# Mutating a nanobody against MAD2A

The target is mitotic spindle assembly checkpoint protein MAD2A from Schistosomatidae.

Target sequence: MSTETSSSISLKGSAELLTDYFFYALNSILYQRGIYPSASFKQNIKYDLSVLVTTDENLIKYLNVILNQVKNWLEDGSVHRLALIIKSVKTDEVLERWQFDMTTEKTDTSNSVGTKSLAQIQSEIQGVIRQIVASNTFLPVLNSSCTFELLVYADRNANVPTSWEETGPQFIVNSTEIKLRSISTTLHRVDHTVSYKRSI

Starting nanobody sequence: QVQLVESGGGLVQAGGSLRLSCTASGRTDFYQRMAWFRQAPGKEREFLATVLWLSGSTYYMDSVKGRFTISRDKGKNTVYLQMDSLKPEDTAVYYCTARDFFSSGKDYWGQGTQVTVSS

Predicted starting complex, target first:
Amino acid sequence: MSTETSSSISLKGSAELLTDYFFYALNSILYQRGIYPSASFKQNIKYDLSVLVTTDENLIKYLNVILNQVKNWLEDGSVHRLALIIKSVKTDEVLERWQFDMTTEKTDTSNSVGTKSLAQIQSEIQGVIRQIVASNTFLPVLNSSCTFELLVYADRNANVPTSWEETGPQFIVNSTEIKLRSISTTLHRVDHTVSYKRSI
Amino acid sequence: QVQLVESGGGLVQAGGSLRLSCTASGRTDFYQRMAWFRQAPGKEREFLATVLWLSGSTYYMDSVKGRFTISRDKGKNTVYLQMDSLKPEDTAVYYCTARDFFSSGKDYWGQGTQVTVSS
Repeated sequence: MSTETSSSISLKGSAELLTDYFFYALNSILYQRGIYPSASFKQNIKYDLSVLVTTDENLIKYLNVILNQVKNWLEDGSVHRLALIIKSVKTDEVLERWQFDMTTEKTDTSNSVGTKSLAQIQSEIQGVIRQIVASNTFLPVLNSSCTFELLVYADRNANVPTSWEETGPQFIVNSTEIKLRSISTTLHRVDHTVSYKRSI
Repeated sequence: QVQLVESGGGLVQAGGSLRLSCTASGRTDFYQRMAWFRQAPGKEREFLATVLWLSGSTYYMDSVKGRFTISRDKGKNTVYLQMDSLKPEDTAVYYCTARDFFSSGKDYWGQGTQVTVSS
């Protein structure tokens, strides 16, 4: 009878796992918050959950462009935050902000990292996705048409694609903040926060 | 960067119709939305309508709802404004705008096209 041993995860494997998670997390937010029509999503099975994924090929391409760059920055430790900003079409006002704060726990590249099993990491991912799926129970109704933006916060000297433009901070006036569960791959940690404008 | 060229403006009698077009060029793959604004002499610019580029969802200000229709052709990177039941108060310079996902909320603006509605 053999004992199950902890597997280690590489920096590249951790970045791949997290950017796969971000793809499904972002899709789940866009679906649950009604940013795109529900009919434009299809069910997939991921993390032993039924998750919704957009069928719009241009949206998939956009998300992949962003997430491929985030993956590269996770591998070199230069990215700190990914934010999904929901804005009113009418007023251009920021109504809601989903924030993924990324921390790198760098150690010697040897075998001392990655004691957490892949199943444990996927269980943490499942927990956060369940919170996203339930988000309509704790977030205010978005009463008007909205758009979204993705903002990525990286080190000043990170390699930024030339097509990407720098912006100033986008904050919510009179906001309420809710912390969600965290994910750790042992090499990276993601902390989740959702903020929203309180109704007036 | 993104360049926007409007066309289709002109002179029309009250009750008539015009169709404006706006074609985007340059960086064309990742539009978030395109929109129409107008500005009458001595007045502030007025937002009229937008189309979300990926979904095709539309939003209209009450002042034009039911008379104006925004649509898009993704293959041509073109947005249209069909204007029906035109009134003299619709006389303005009409501007096309675009916002892409990488410009962080900045709009690109066309040069504008004049629409004049005679009584």

All structures and binding effects described here are computed, not measured.

## Trial 1: F101H

Here's what F101H does to this binder: it sharply lowers predicted affinity. Phe101 in CDR3 rests against target Tyr62 and Phe148, whereas the histidine variant has no reliable modelled pose. A smaller, more polar ring may support this aromatic contact too weakly in the starting design, which remains the incumbent.

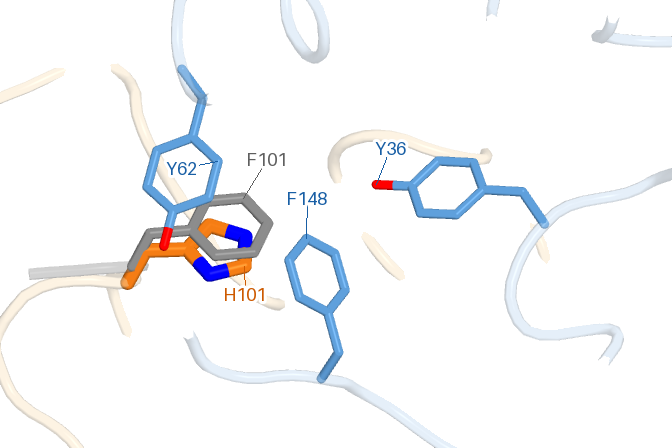
F101H beside target Tyr36, Tyr62 and Phe148, with the old side chain gray, the new one orange and target residues blue. Throughout, dashed lines are the polar contacts of just the one model drawn; a bond that most other predictions lack is treated as absent in the text.

## Trial 2: L54F

For L54F, predicted binding to the target is higher. Leu54 in CDR2 touches target Tyr36 and Leu59; phenylalanine keeps both and also reaches Asp56. The broader ring probably covers this surface more fully while staying nonpolar. The L54F variant becomes the incumbent.

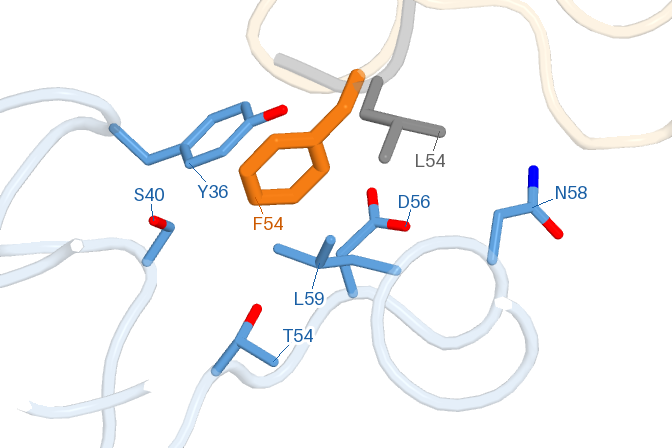
L54F among target Tyr36, Asp56, Asn58 and Leu59.

## Trial 3: R99E

Following R99E, the modelled complex shows severely impaired binding. Arg99 in CDR3 forms a salt bridge with target Asp92, despite lying near the positive Lys87. The glutamate variant cannot be placed with confidence. Reversing the charge likely turns attraction to Asp92 into repulsion, a cost that any pairing with Lys87 fails to repay.

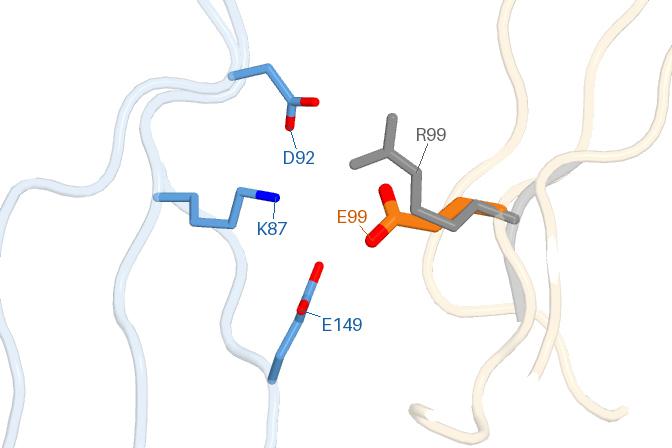
R99E laid onto the earlier design's pose, near target Lys87, Asp92 and Glu149.

## Trial 4: F54Y

F54Y lowers this binder's predicted affinity. Like the incumbent's Phe54, tyrosine lies against target Tyr36 and Asp56, but it loses Leu59. Accommodating the polar hydroxyl may pull the ring away from that hydrophobic side chain. Phe54 stays.

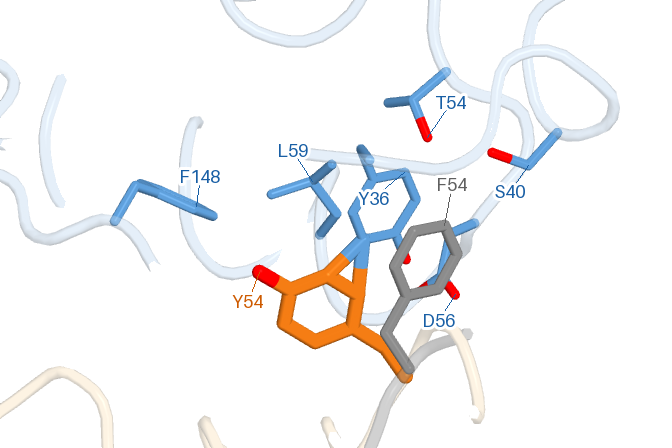
F54Y with target Tyr36, Asp56, Leu59 and Phe148.

## Trial 5: F54R

For F54R, computed binding is far lower. The binder gives up the ring that meets target Tyr36, Asp56 and Leu59, and no dependable pose emerges. Even with an aspartate nearby, a flexible, charged side chain seems a poor substitute for nonpolar packing.

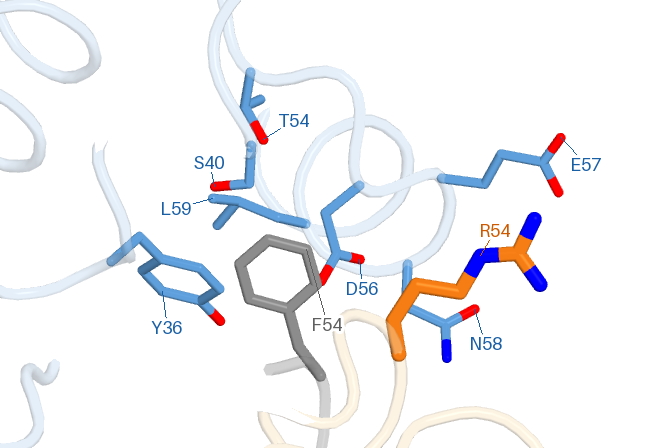
F54R near target Tyr36, Asp56, Glu57 and Leu59.

## Trial 6: S55K

Following S55K, the complex is predicted to bind much more weakly. Ser55 in CDR2 sits against target Pro37, while the lysine variant's placement is uncertain. This spot may have little room for a long, charged side chain. The incumbent is unchanged.

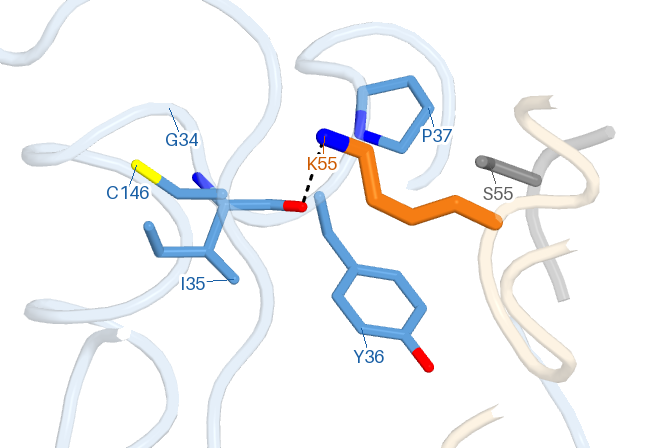
S55K beside target Ile35, Tyr36, Pro37 and Cys146.

## Trial 7: R33I

Here's what R33I does: it greatly reduces expected affinity. Arg33 in CDR1 donates a hydrogen bond to the backbone of target Val89. Isoleucine's short, nonpolar side chain cannot do so, which may be why the variant finds no convincing pose. Arg33 is retained.

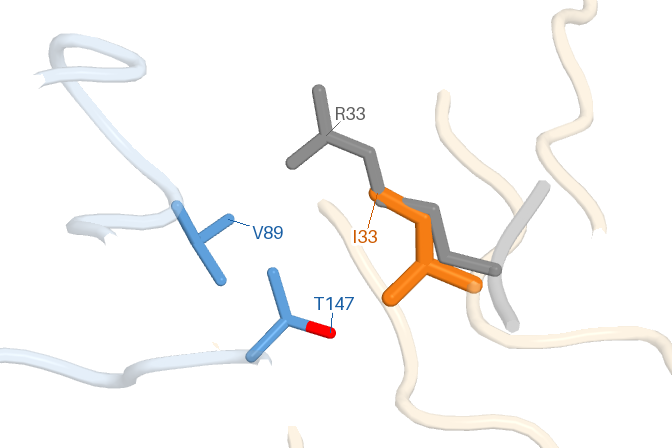
R33I with target Val89 and Thr147.

## Trial 8: F101S

For F101S, modelled binding is much lower. Serine removes the binder ring that meets target Tyr62 and Phe148, leaving no trustworthy arrangement of the complex. It is probably too small to cover these aromatic residues. The incumbent keeps Phe101.

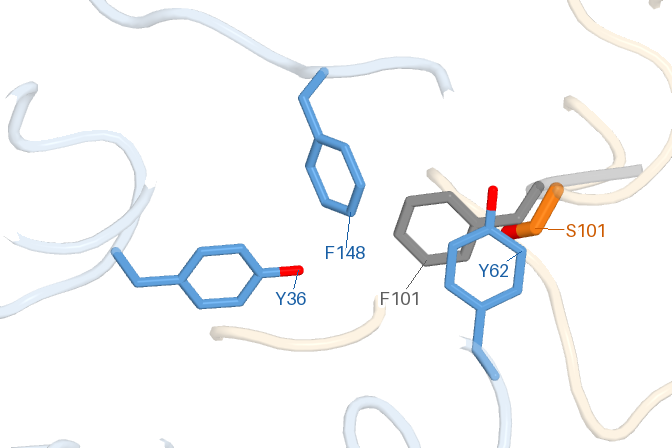
F101S facing target Tyr36, Tyr62 and Phe148.

## Trial 9: S55G

Following S55G, the complex shows improved predicted binding. Binder Ser55 touches target Pro37; glycine instead makes a backbone hydrogen bond to target Asp56. Elsewhere, binder Leu52 gains contact with target Tyr36, and binder Tyr59 with target Ser145. Glycine's backbone freedom plausibly lets CDR2 settle more closely. S55G joins L54F in the incumbent.

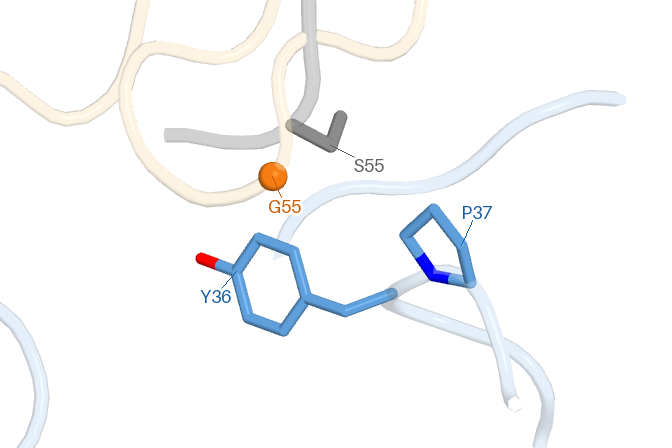
S55G next to target Tyr36 and Pro37.

## Trial 10: S57N

S57N raises this binder's computed affinity. Ser57 in CDR2 only grazes target Pro37, whereas asparagine packs against it and hydrogen bonds to the backbone of target Ile35. The longer amide side chain appears to span a gap that serine cannot. The incumbent now carries L54F, S55G and S57N.

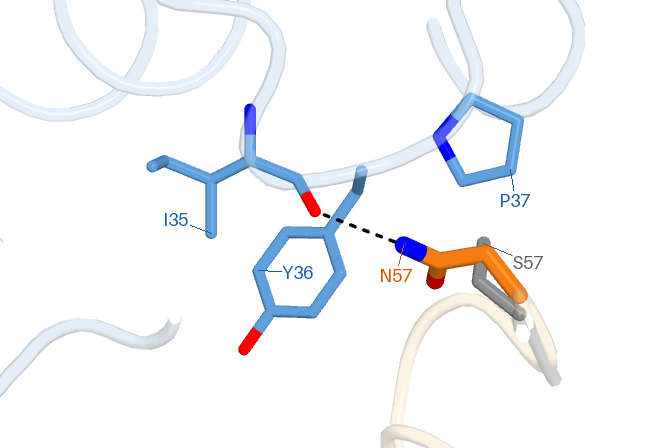
S57N alongside target Ile35, Tyr36 and Pro37.

## Trial 11: F101H

For F101H on this incumbent, predicted binding is roughly steady. Histidine keeps phenylalanine's contacts with target Tyr62 and Phe148, though binder Ser104 loses its hydrogen bond to the backbone of target Glu166. The same mutation is very costly in Trial 1, so the remodelled CDR2 may now anchor the binder well enough to tolerate a more polar ring. With no clear gain, Phe101 stays.

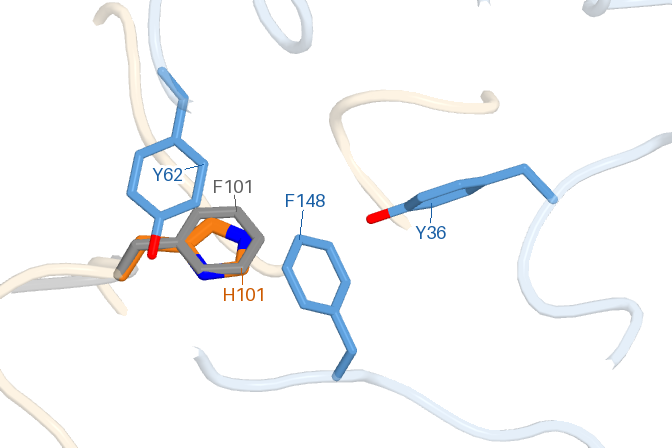
F101H among target Tyr36, Tyr62 and Phe148.

## Trial 12: F54L

Following F54L, the modelled complex shows greatly impaired binding. Binder Phe54 by now contacts target Tyr36, Asp56, Asn58, Leu59 and Tyr62; leucine loses Asp56 and Tyr62. The reversal costs more than Trial 2 gains, suggesting that the neighbouring CDR2 mutations make the ring more valuable. Phe54 is kept.

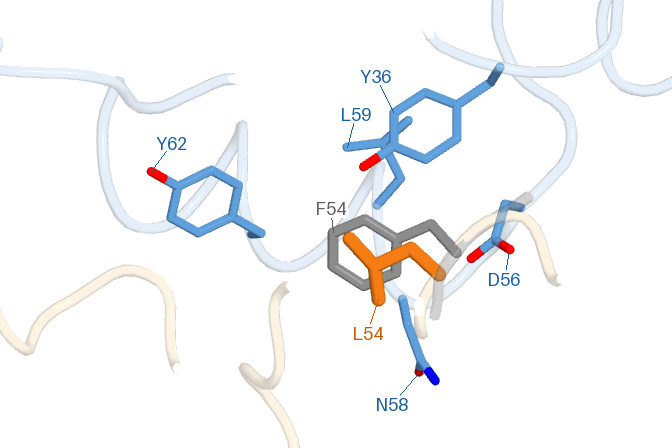
F54L with target Tyr36, Asp56, Asn58, Leu59 and Tyr62.

## Trial 13: S104P

Here's what S104P does: it leaves predicted affinity about unchanged. Ser104 in CDR3 hydrogen bonds to the backbone of target Glu166 and touches Thr167. Proline drops that bond but packs against target Glu149, Leu151 and Thr167, while binder Ser103 gains packing and a hydrogen bond with target Glu165. The exchanges seem to cancel, and the incumbent stands.

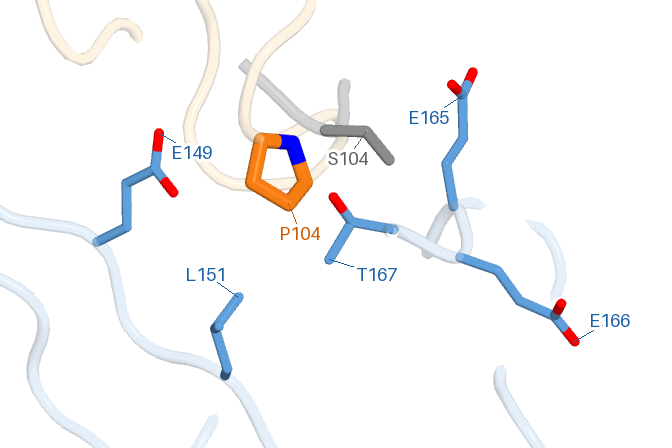
S104P near target Glu149, Leu151, Glu165, Glu166 and Thr167.

## Trial 14: R99Q

For R99Q, expected binding is far lower. Glutamine trades the salt bridge with target Asp92 for a hydrogen bond to target Thr147, and the nanobody shifts. Binder Tyr31 gains a backbone hydrogen bond to target Asn58, and binder Gln32 gains hydrogen bonds to target Tyr36 and Thr147.

However, Gln32 loses its packing against Thr147 and its bond to the backbone of target Phe148, and binder Arg33 lets go of target Val89. Together with R99E, this suggests that the salt bridge holds the binder in register. Arg99 remains.

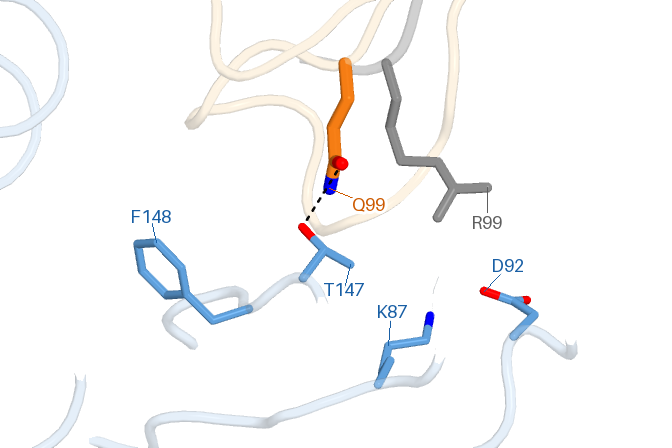
R99Q with target Lys87, Asp92, Thr147 and Phe148.

## Trial 15: S104Y

Following S104Y, the complex shows essentially unchanged computed binding. The binder's tyrosine keeps serine's contact with target Thr167, adds Leu151, and hydrogen bonds to the target backbone at Leu150 instead of Glu166. This area apparently accepts extra bulk without rewarding it, and Ser104 stays.

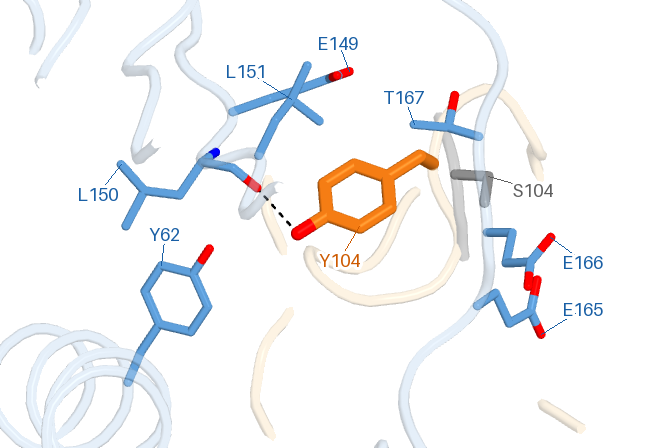
S104Y beside target Leu150, Leu151, Glu166 and Thr167.

## Trial 16: D29Y

D29Y keeps this binder's predicted affinity about the same. Asp29 in CDR1 forms a salt bridge with target Lys61 in the starting design, but has no persistent target contact in the incumbent. Tyrosine makes none either, which likely explains the indifference. The mutation is not carried forward.

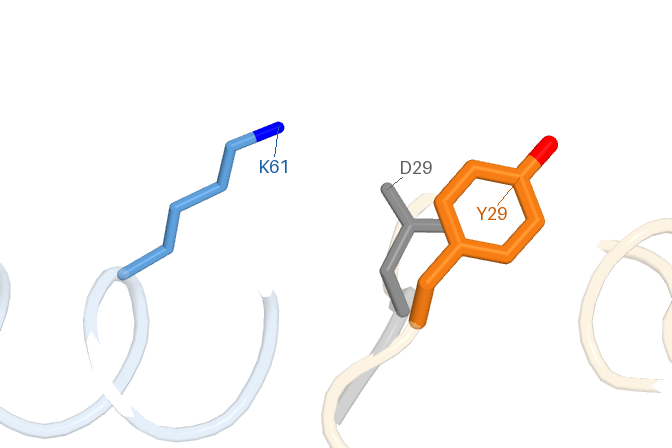
D29Y shown with target Lys61.

## Trial 17: F30I

For F30I, modelled binding is much lower. Phe30 in CDR1 lies along a target helix, against Lys61, Tyr62 and Val65, while the isoleucine variant has no well-defined pose. Hydrophobicity alone seems insufficient, since a branched side chain lacks the ring's reach and flat face. Phe30 is retained.

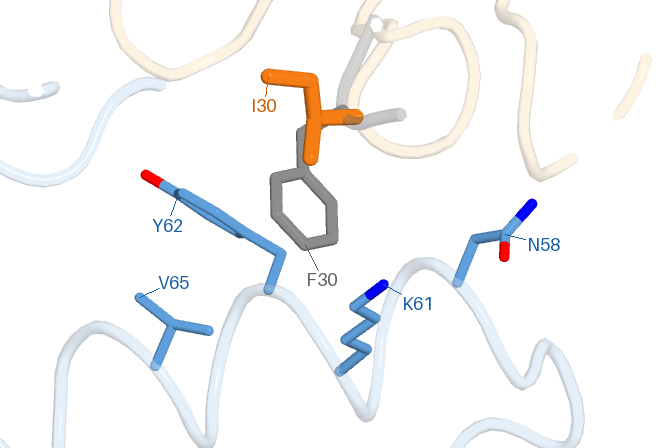
F30I near target Asn58, Lys61, Tyr62 and Val65.

## Final design

The best design carries L54F, S55G and S57N, all in CDR2. Its predicted binding is far better than the starting nanobody's, and its interface is modelled with confidence.

Final sequence: QVQLVESGGGLVQAGGSLRLSCTASGRTDFYQRMAWFRQAPGKEREFLATVLWFGGNTYYMDSVKGRFTISRDKGKNTVYLQMDSLKPEDTAVYYCTARDFFSSGKDYWGQGTQVTVSS

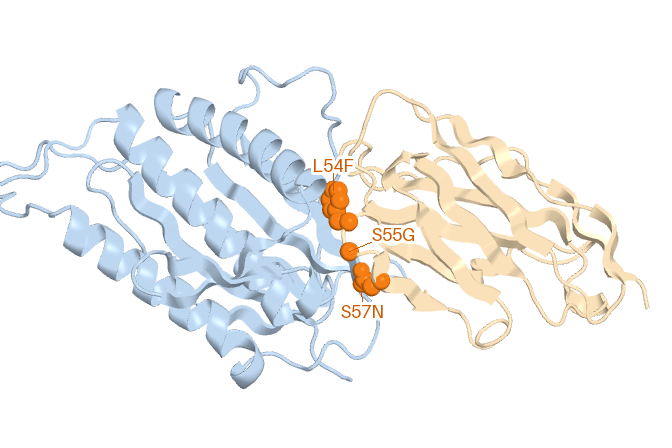
The final complex, with the target pale blue, the binder pale orange and side chains that differ from the start as orange spheres.

## What this target wants from a binder

The predictions favor aromatic rings around target Tyr62. Binder Phe30, Phe54, Phe101 and Phe102 all touch it, although Phe102 is untested by mutation. At binder position 54, phenylalanine outperforms leucine, tyrosine and arginine. Nearby, the models prefer glycine at 55, whose backbone bonds to target Asp56, and asparagine at 57, which reaches the backbone of target Ile35.

They also favor keeping binder Arg33 for the backbone of target Val89, and binder Arg99 for target Asp92. Binder positions 29 and 104 tolerate the substitutions tried, without predicted benefit.

The computed results argue against neutralizing or reversing the binder's charge at 99, placing lysine at 55 or isoleucine at 33, and removing the rings at 30, 54 or 101. Histidine at 101 is tolerated with the improved CDR2 but not in the starting design, so a mutation is best judged again once the rest of the interface has changed.